Q: The target is a response regulatory domain-containing protein from Alphaproteobacteria.

Target sequence: MESIDLAQRRILVVEDEPLLAFDIIEQIEAHNGVALGPVTTLEAGLKALSEMHPDAAIINIHLGPKLVYELADRLLDQEVPFIFASSELRQDIPDRYNSVPLHAKPIDMVKAAAGLMKHGAAQAGE

Starting nanobody sequence: QVQLQESGGGLVQAGGSLRLSCAASGSVSPTDFMGWYRQAPGKQREFVAISFGGTIIYAGSVKGRFTISRDNAKNTVYLQMNSLEPEDTAVYYCNVVVDYLVYWGQGTQVTVSA

The predicted pose of the binder on its target:
């Protein structure tokens, strides 16, 4: 599994650090995905989710003075697969996101792809 | 559709200057995200300068020598490159984000001779 194919999936990138955002975008494009964004604020992320209907998302946890969790909850509700790209520790992330992959930056797209390719399995036991 | 055209590249001696332009075409409602990247032969593309809203970020290797600017009325981004060094030799690409999609130009060659 040395290479992966994102299969033209449209992946929303929510990251307020422009350099990190464009690194993620380049990795998406290098693996045959379509990057949406970047968007750099919680509000812009919520708007992009509603307007673009992404297939998946890569989201940072800290977006300036705000946390991403309202967007993360919307992604869970809409069964849009997503991963956290963050330096946060798992213990500092609310338990409702325990099934959401957490990846350190810079993102290794080979390791991250599984979390972006899930088939609407947002809730275990459903 | 958005099309990007870079211009202003060329051959210049070390210590010289060039001004790159990147014009966006079409009916665009871009976000404020515009930038310049470069790729030297055999290397990964690296960022040079990014303008987003009121924030401008430069790569450490070009800070103080390069200046990004924009003319929103013309949908054009500029990169003024001063004190050029041979290691600045690369294909320079501009990018913009429009309706959440990233567009890249085709690139313009900058060659800095010793």
């Amino acid at each position: 599994m040395e290479s992966i194919d994102l299969a033209q999936r449209r992946i929303l990138v929510v990251e307020d650090e422009p350099l990190l955002a464009f690194d993620i975008i380049e990795q998406i494009e290098a693996h045959n995905g379509v990057a949406l964004g970047p968007v750099t604020t919680l509000e812009a992320g919520l708007k992009a989710l509603s307007e673009m209907h992404p297939d998946a998302a890569i989201i940072n946890i800290h977006l300036g003075p705000k946390l991403v969790y309202e967007l993360a909850d919307r992604l869970l509700d809409q069964e849009v697969p997503f991963i956290f790209a963050s330096s946060e520790l798992r213990q500092d992330i609310p338990d409702r996101y325990n099934s959401v992959p957490l990846h350190a930056k810079p993102i290794d797209m080979v390791k991250a792809a599984a979390g972006l390719m899930k088939h609407g399995a947002a809730q275990a036991g459903e | 559709q958005v099309q990007l055209q870079e211009s202003g590249g060329g051959l210049v001696q070390a210590g010289g200057s060039l001004r790159l332009s990147c014009a966006a075409s079409g009916s665009v409602s871009p976000t404020d995200f515009m930038g310049w990247y470069r790729q030297a032969p055999g290397k990964q593309r690296e960022f040079v300068a990014i303008s987003f809203g009121g924030t401008i970020i430069y790569a450490g290797s070009v800070k103080g020598r390069f200046t990004i600017s924009r003319d929103n009325a013309k949908n054009t981004v500029y990169l003024q490159m001063n004190s050029l060094e041979p290691e600045d030799t690369a294909v320079y690409y501009c990018n913009v984000v429009v309706d959440y999609l990233v567009y890249w130009g085709q690139g313009t060659q900058v060659t800095v001779s010793a």

A: All structures and binding outcomes here are computed predictions, not measurements.

Q: What does Leu101→Tyr in the binder's CDR3 do?

A: Predicted binding is stronger, and this design becomes the baseline. Leucine only grazes target Val34, Ala35 and Leu36, whereas tyrosine rests against Val34, Leu36 and Met52. Its broad ring probably covers this nonpolar patch more fully. Binder Ile50 also moves from target Pro18 to Leu19.

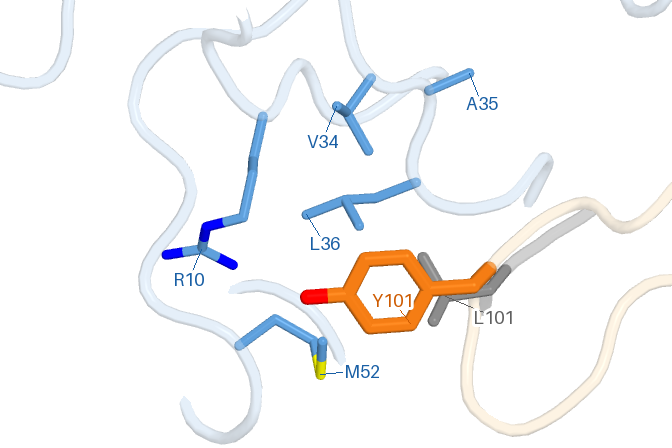
Leu101→Tyr, with the old side chain in gray, the new in orange, and target residues including Val34, Leu36 and Met52 in blue. Here and below, any dashes link polar atoms that lie close in one sampled model; only those that persist from model to model count as bonds in the text.

Q: What about Phe33→His in CDR1 together with Tyr101→Asn?

A: The design ranks far worse, so the baseline stands. Binder Phe33 lies against target Phe22 and Pro38, and Tyr101 covers its nonpolar patch, but the variant cannot be placed reliably on the target. Smaller, more polar side chains may weaken both spots, though their effects cannot be separated.

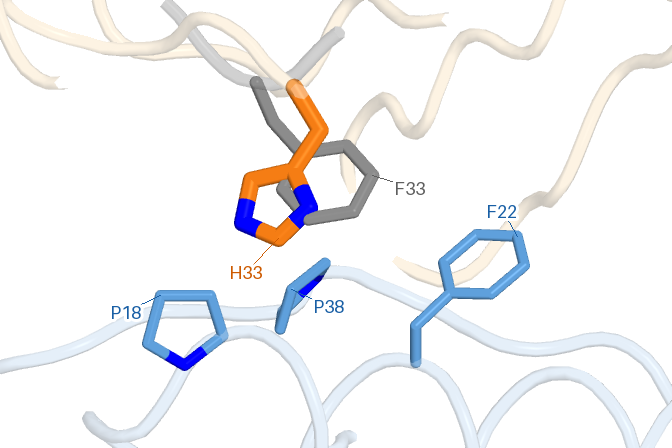
Phe33→His, with the variant laid onto the earlier design's pose, beside target Pro18, Phe22 and Pro38.

Q: And Thr55→Asn in CDR2 with Tyr101→Leu?

A: Predicted binding is about the same, and neither substitution is kept. Neither threonine nor asparagine at binder position 55 touches the target consistently. Leu101 again only skims its patch, while binder Ile50 loses target Leu19 and binder Phe52 loses target Thr40. These losses don't explain the tie, which leaves some doubt about how much Tyr101 adds.

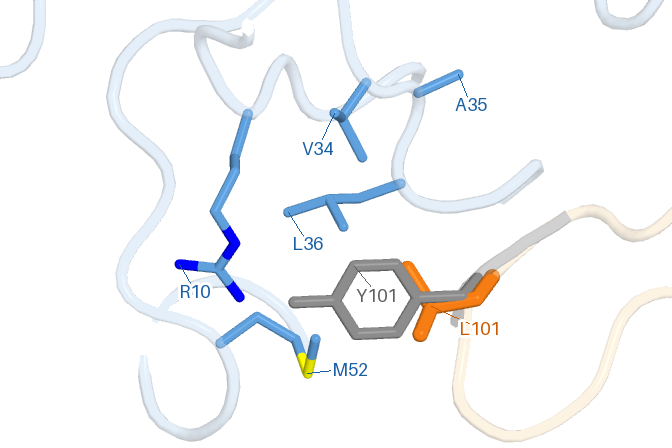
Tyr101→Leu near target Val34, Ala35, Leu36 and Met52.

Q: How do Phe33→Tyr and, in CDR3, Val97→Arg fare together?

A: They give a better predicted binder, and both join Tyr101 in the baseline. Val97 only meets target Gly37. Arginine lies along target Ile25, forms a salt bridge with Glu29, and hydrogen-bonds to the backbone of Ala35 and Gly37. Tyr33 keeps the ring contacts with target Phe22 and Pro38 and adds a hydrogen bond to the Pro18 backbone.

The binder also shifts: its Phe47 and Ile57 reach target Phe22, its Phe47 and Ile50 leave target Leu19, and its Phe52 trades target Thr40 for Leu19. The new polar bonds plausibly help, but this design isolates neither substitution.

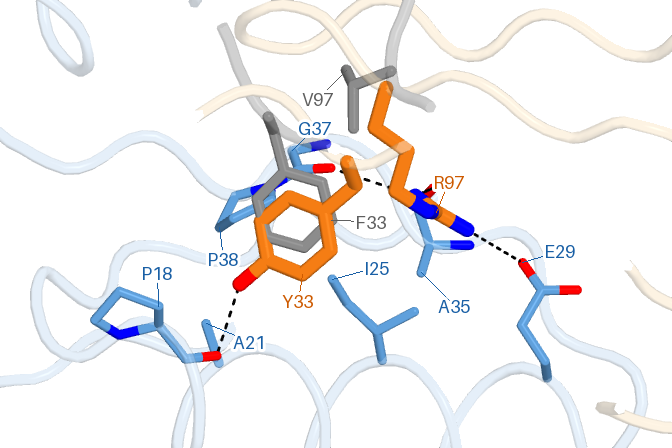
Val97→Arg and Phe33→Tyr among target Pro18, Ile25, Glu29, Ala35, Gly37 and Pro38.

Q: What happens with Tyr33→Asn?

A: By the model, the design is far less likely to bind, so Tyr33 stays. No dependable bound arrangement emerges. Asparagine is probably too short and polar to replace a ring lying against target Phe22 and Pro38.

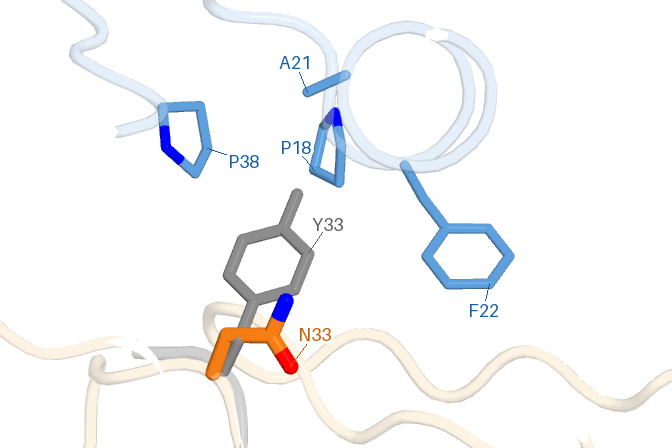
Tyr33→Asn with target Pro18, Ala21, Phe22 and Pro38.

Q: And Tyr101→Glu?

A: Predicted binding is much weaker, and the substitution is dropped. In the shifted baseline, Tyr101 merely brushes target Glu51, and glutamate finds no lasting contact. Repulsion from Glu51 is possible, but the contacts alone don't explain so large a loss.

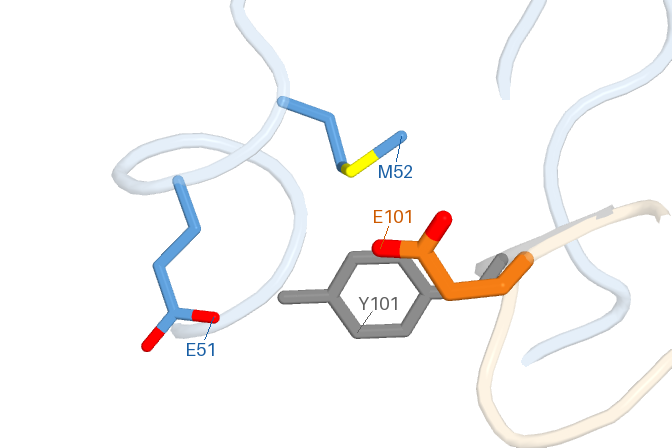
Tyr101→Glu near target Glu51 and Met52.

Q: What does Ile57→Phe in CDR2 do?

A: It ranks worse, so Ile57 remains. Both side chains sit against target Leu19 and Phe22, but with phenylalanine here, binder Phe52 loses its contact with Leu19. The bulkier ring gains no new partner and may crowd its neighbour.

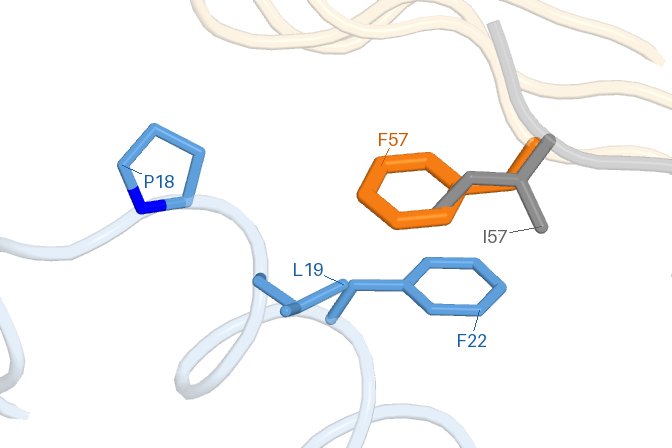
Ile57→Phe beside target Pro18, Leu19 and Phe22.

Q: How about Arg97→Pro with Val102→Ala, both in CDR3?

A: This is a far poorer predicted binder, and the baseline is unchanged. Proline touches target Gly37 but loses arginine's salt bridge and hydrogen bonds. Ala102 meets target Ile25 and makes a backbone hydrogen bond with Ala35, where valine only grazes Ala35 and Leu36.

The binder shifts and gains some contacts, but its Tyr33 loses target Phe22 and the bond to Pro18. Losing arginine is a plausible cause, although Ala102 may contribute.

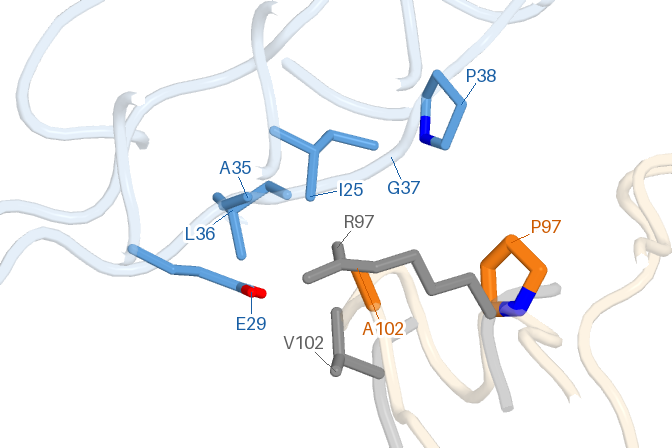
Arg97→Pro and Val102→Ala with target Ile25, Glu29, Ala35 and Gly37.

Q: What about Arg97→Tyr on its own?

A: The design is expected to be a much weaker binder, so Arg97 is kept. The model finds no convincing placement for it. A rigid, neutral ring cannot form the salt bridge to target Glu29, and may fit poorly where flexible arginine reaches the backbone of Ala35 and Gly37.

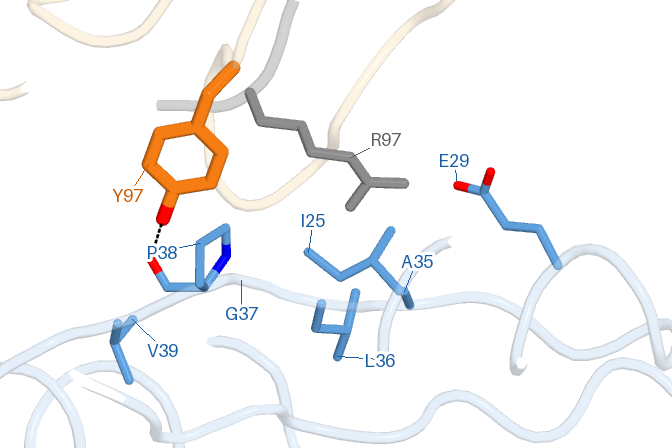
Arg97→Tyr near target Ile25, Glu29, Ala35 and Gly37.

Q: And Tyr33→His?

A: Predicted binding is weaker, and tyrosine stays. Histidine still touches target Pro38, but loses Phe22 and the hydrogen bond to Pro18. Its smaller, more polar ring seems to fill this site only partly.

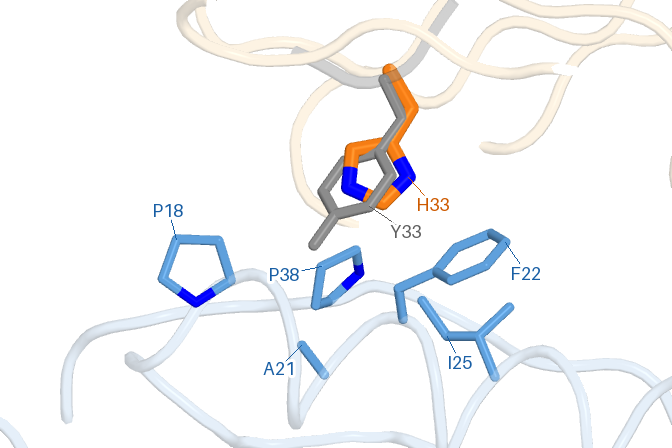
Tyr33→His beside target Pro18, Phe22 and Pro38.

Q: How does Arg97→Leu fare?

A: It ranks worse and is not carried forward. Leucine rests on target Gly37 and Pro38 without arginine's salt bridge or hydrogen bonds. The binder shifts, regaining some starting contacts, such as its Phe47 with target Leu19, while its Tyr33 loses Pro38 and the bond to Pro18. Nonpolar contact appears to be an incomplete replacement for arginine's polar bonds.

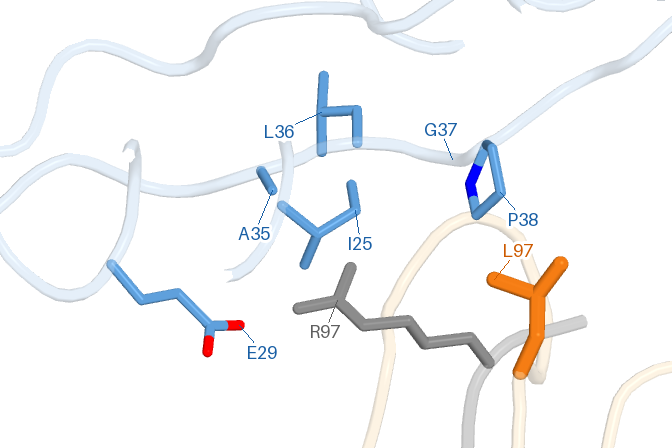
Arg97→Leu with target Ile25, Glu29, Gly37 and Pro38.

Q: What does Tyr33→Glu do?

A: The model makes this design far less likely to bind, and the baseline holds. Its position on the target is uncertain, so its contacts are unknown. Replacing the ring with a negative charge beside nonpolar target Phe22 and Pro38 is probably costly.

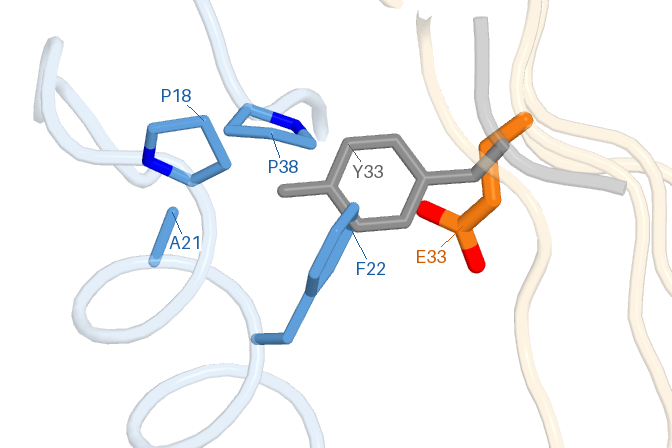
Tyr33→Glu near target Pro18, Ala21, Phe22 and Pro38.

Q: And Asp99→Asn in CDR3?

A: Predicted binding is essentially unchanged, so Asp99 remains. Either residue only skims target Gly37, Pro38, Val39 and Ala44, suggesting that the negative charge matters little here.

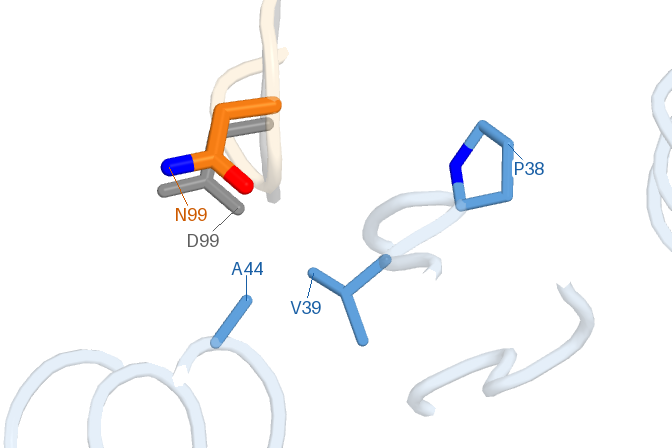
Asp99→Asn beside target Pro38, Val39 and Ala44.

Q: What about its neighbour, Tyr100→Leu?

A: That gives a much poorer predicted binder, so Tyr100 is retained. Leucine preserves the contacts with target Ala48 and Met52, but neither lies against Glu51 nor hydrogen-bonds to it. The site appears to favor tyrosine's pairing of a nonpolar ring with a hydroxyl that can donate to a carboxylate.

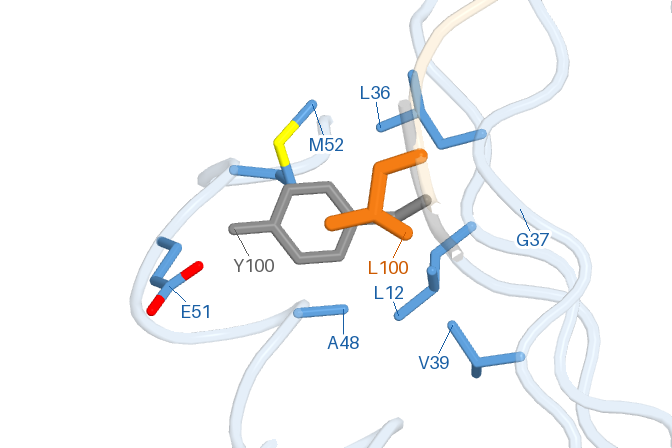
Tyr100→Leu among target residues including Ala48, Glu51 and Met52.

Q: What happens with Tyr101→Pro?

A: The design ranks far worse and is set aside. Tyrosine's light touch on target Glu51 disappears, while binder Tyr100 gains a backbone hydrogen bond with target Gly37. Those changes don't account for the drop. Proline's constrained backbone may distort CDR3.

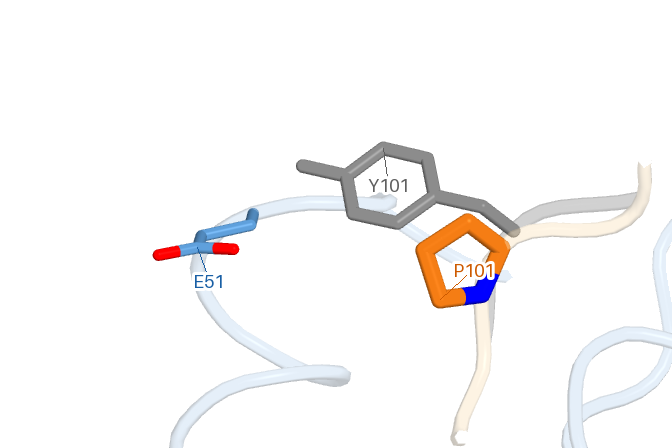
Tyr101→Pro near target Glu51.

Q: And Ile56→Leu in CDR2?

A: Predicted binding is stronger, and Leu56 enters the baseline. Neither side chain holds a contact with the target, so the effect is probably indirect, through how the loop sits. Binder Phe52 leaves target Leu19 and gains Pro38 and Thr40, and binder Thr55 reaches target Pro18. Binder Tyr33 loses its hydrogen bond to Pro18, which suggests that bond is dispensable.

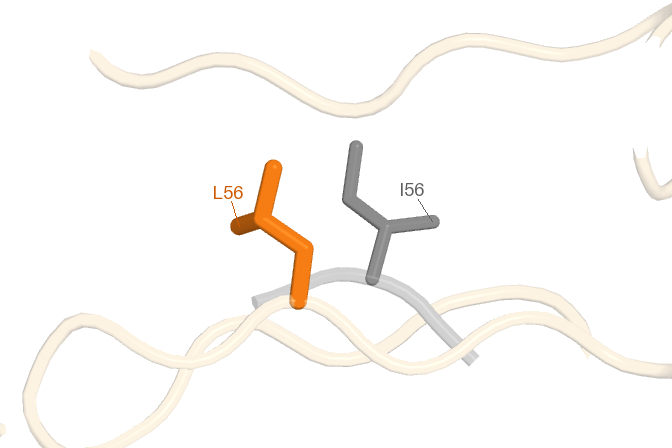
Ile56→Leu, with no target residue close enough to be drawn.

Q: What does Ile50→Ala in the same loop do?

A: The result is expected to be a weaker binder, so Ile50 stays. In this baseline, isoleucine leans on target Phe22, which alanine does not reach. Binder Tyr33 also loses Phe22, and binder Thr55 loses target Pro18. Isoleucine's bulk may support the surrounding contacts as well as its own.

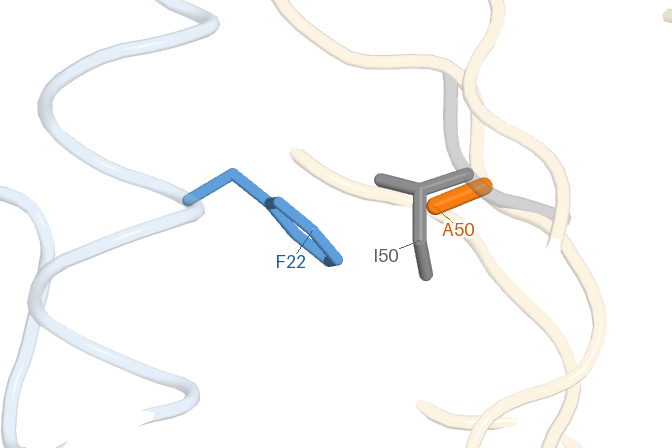
Ile50→Ala beside target Phe22.

Q: How about Arg97→Thr with Asp99→Glu?

A: Binding is far less likely, by the model, and neither is kept. The variant has no reliable bound position. Threonine lacks the length and charge that link Arg97 to target Glu29, while binder Asp99 only grazes the target. That makes position 97 the likelier cause, though the pair cannot prove it.

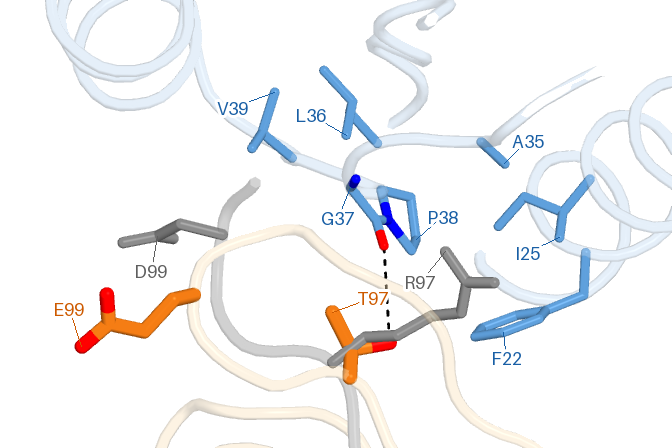
Arg97→Thr and Asp99→Glu with target Ile25, Ala35, Gly37, Pro38 and Val39.

Q: And Phe52→Asn in CDR2?

A: Predicted binding is much weaker, so Phe52 remains. Its ring spans target Pro18, Pro38 and Thr40, whereas asparagine only just reaches Pro18. Binder Arg97 also sits less snugly against target Gly37 and Pro38, and binder Tyr37 switches its hydrogen bond from target Glu26 to Glu29. A small amide probably cannot cover the prolines as a ring does.

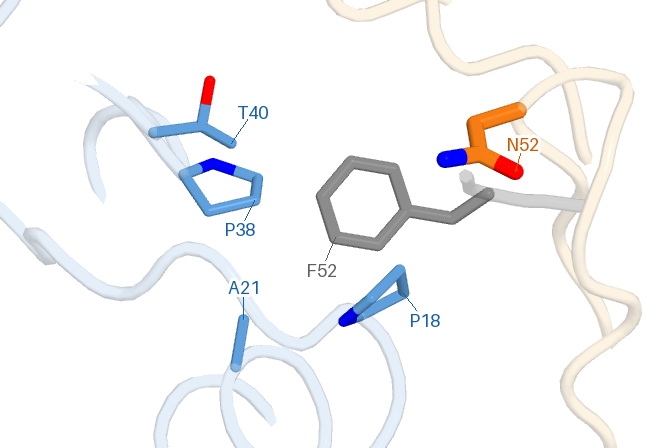
Phe52→Asn near target Pro18, Ala21, Pro38 and Thr40.

Q: Which design comes out best overall?

A: The one carrying Phe33→Tyr, Ile56→Leu, Val97→Arg and Leu101→Tyr. It ranks far better than the start, and its interface is predicted with confidence.

Final sequence: QVQLQESGGGLVQAGGSLRLSCAASGSVSPTDYMGWYRQAPGKQREFVAISFGGTLIYAGSVKGRFTISRDNAKNTVYLQMNSLEPEDTAVYYCNVRVDYYVYWGQGTQVTVSA

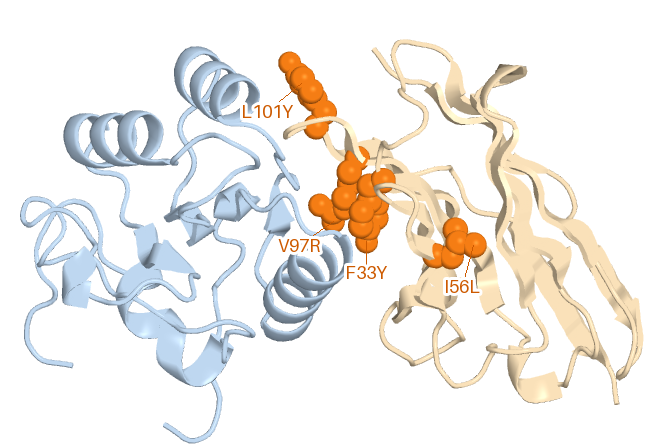
The whole final complex, with the target in pale blue, the binder in pale orange, and side chains that differ from the start as orange spheres.

Q: What does this target want from a binder?

A: The predictions favor nonpolar cover over target Pro18, Leu19, Phe22 and Pro38. That comes from aromatic rings at binder positions 33 and 52, supported by Phe47, Ile50, Thr55 and Ile57. Beside this patch, they favor partners for the target's glutamates. Binder Arg97 pairs with Glu29 and also bonds to the backbone of Ala35 and Gly37. Binder Tyr100 bonds to Glu51 while lying against Ala48 and Met52. Binder Tyr37 bonds to Glu26, though no substitution tests it.

They also favor leucine at binder position 56 and tyrosine at 101, despite little direct contact in the final complex. They disfavor small polar or acidic residues at 33, asparagine at 52, the uncharged replacements tried at 97, leucine at 100, and glutamate or proline at 101. Histidine at 33, alanine at 50 and phenylalanine at 57 cost less, but also weaken predicted binding.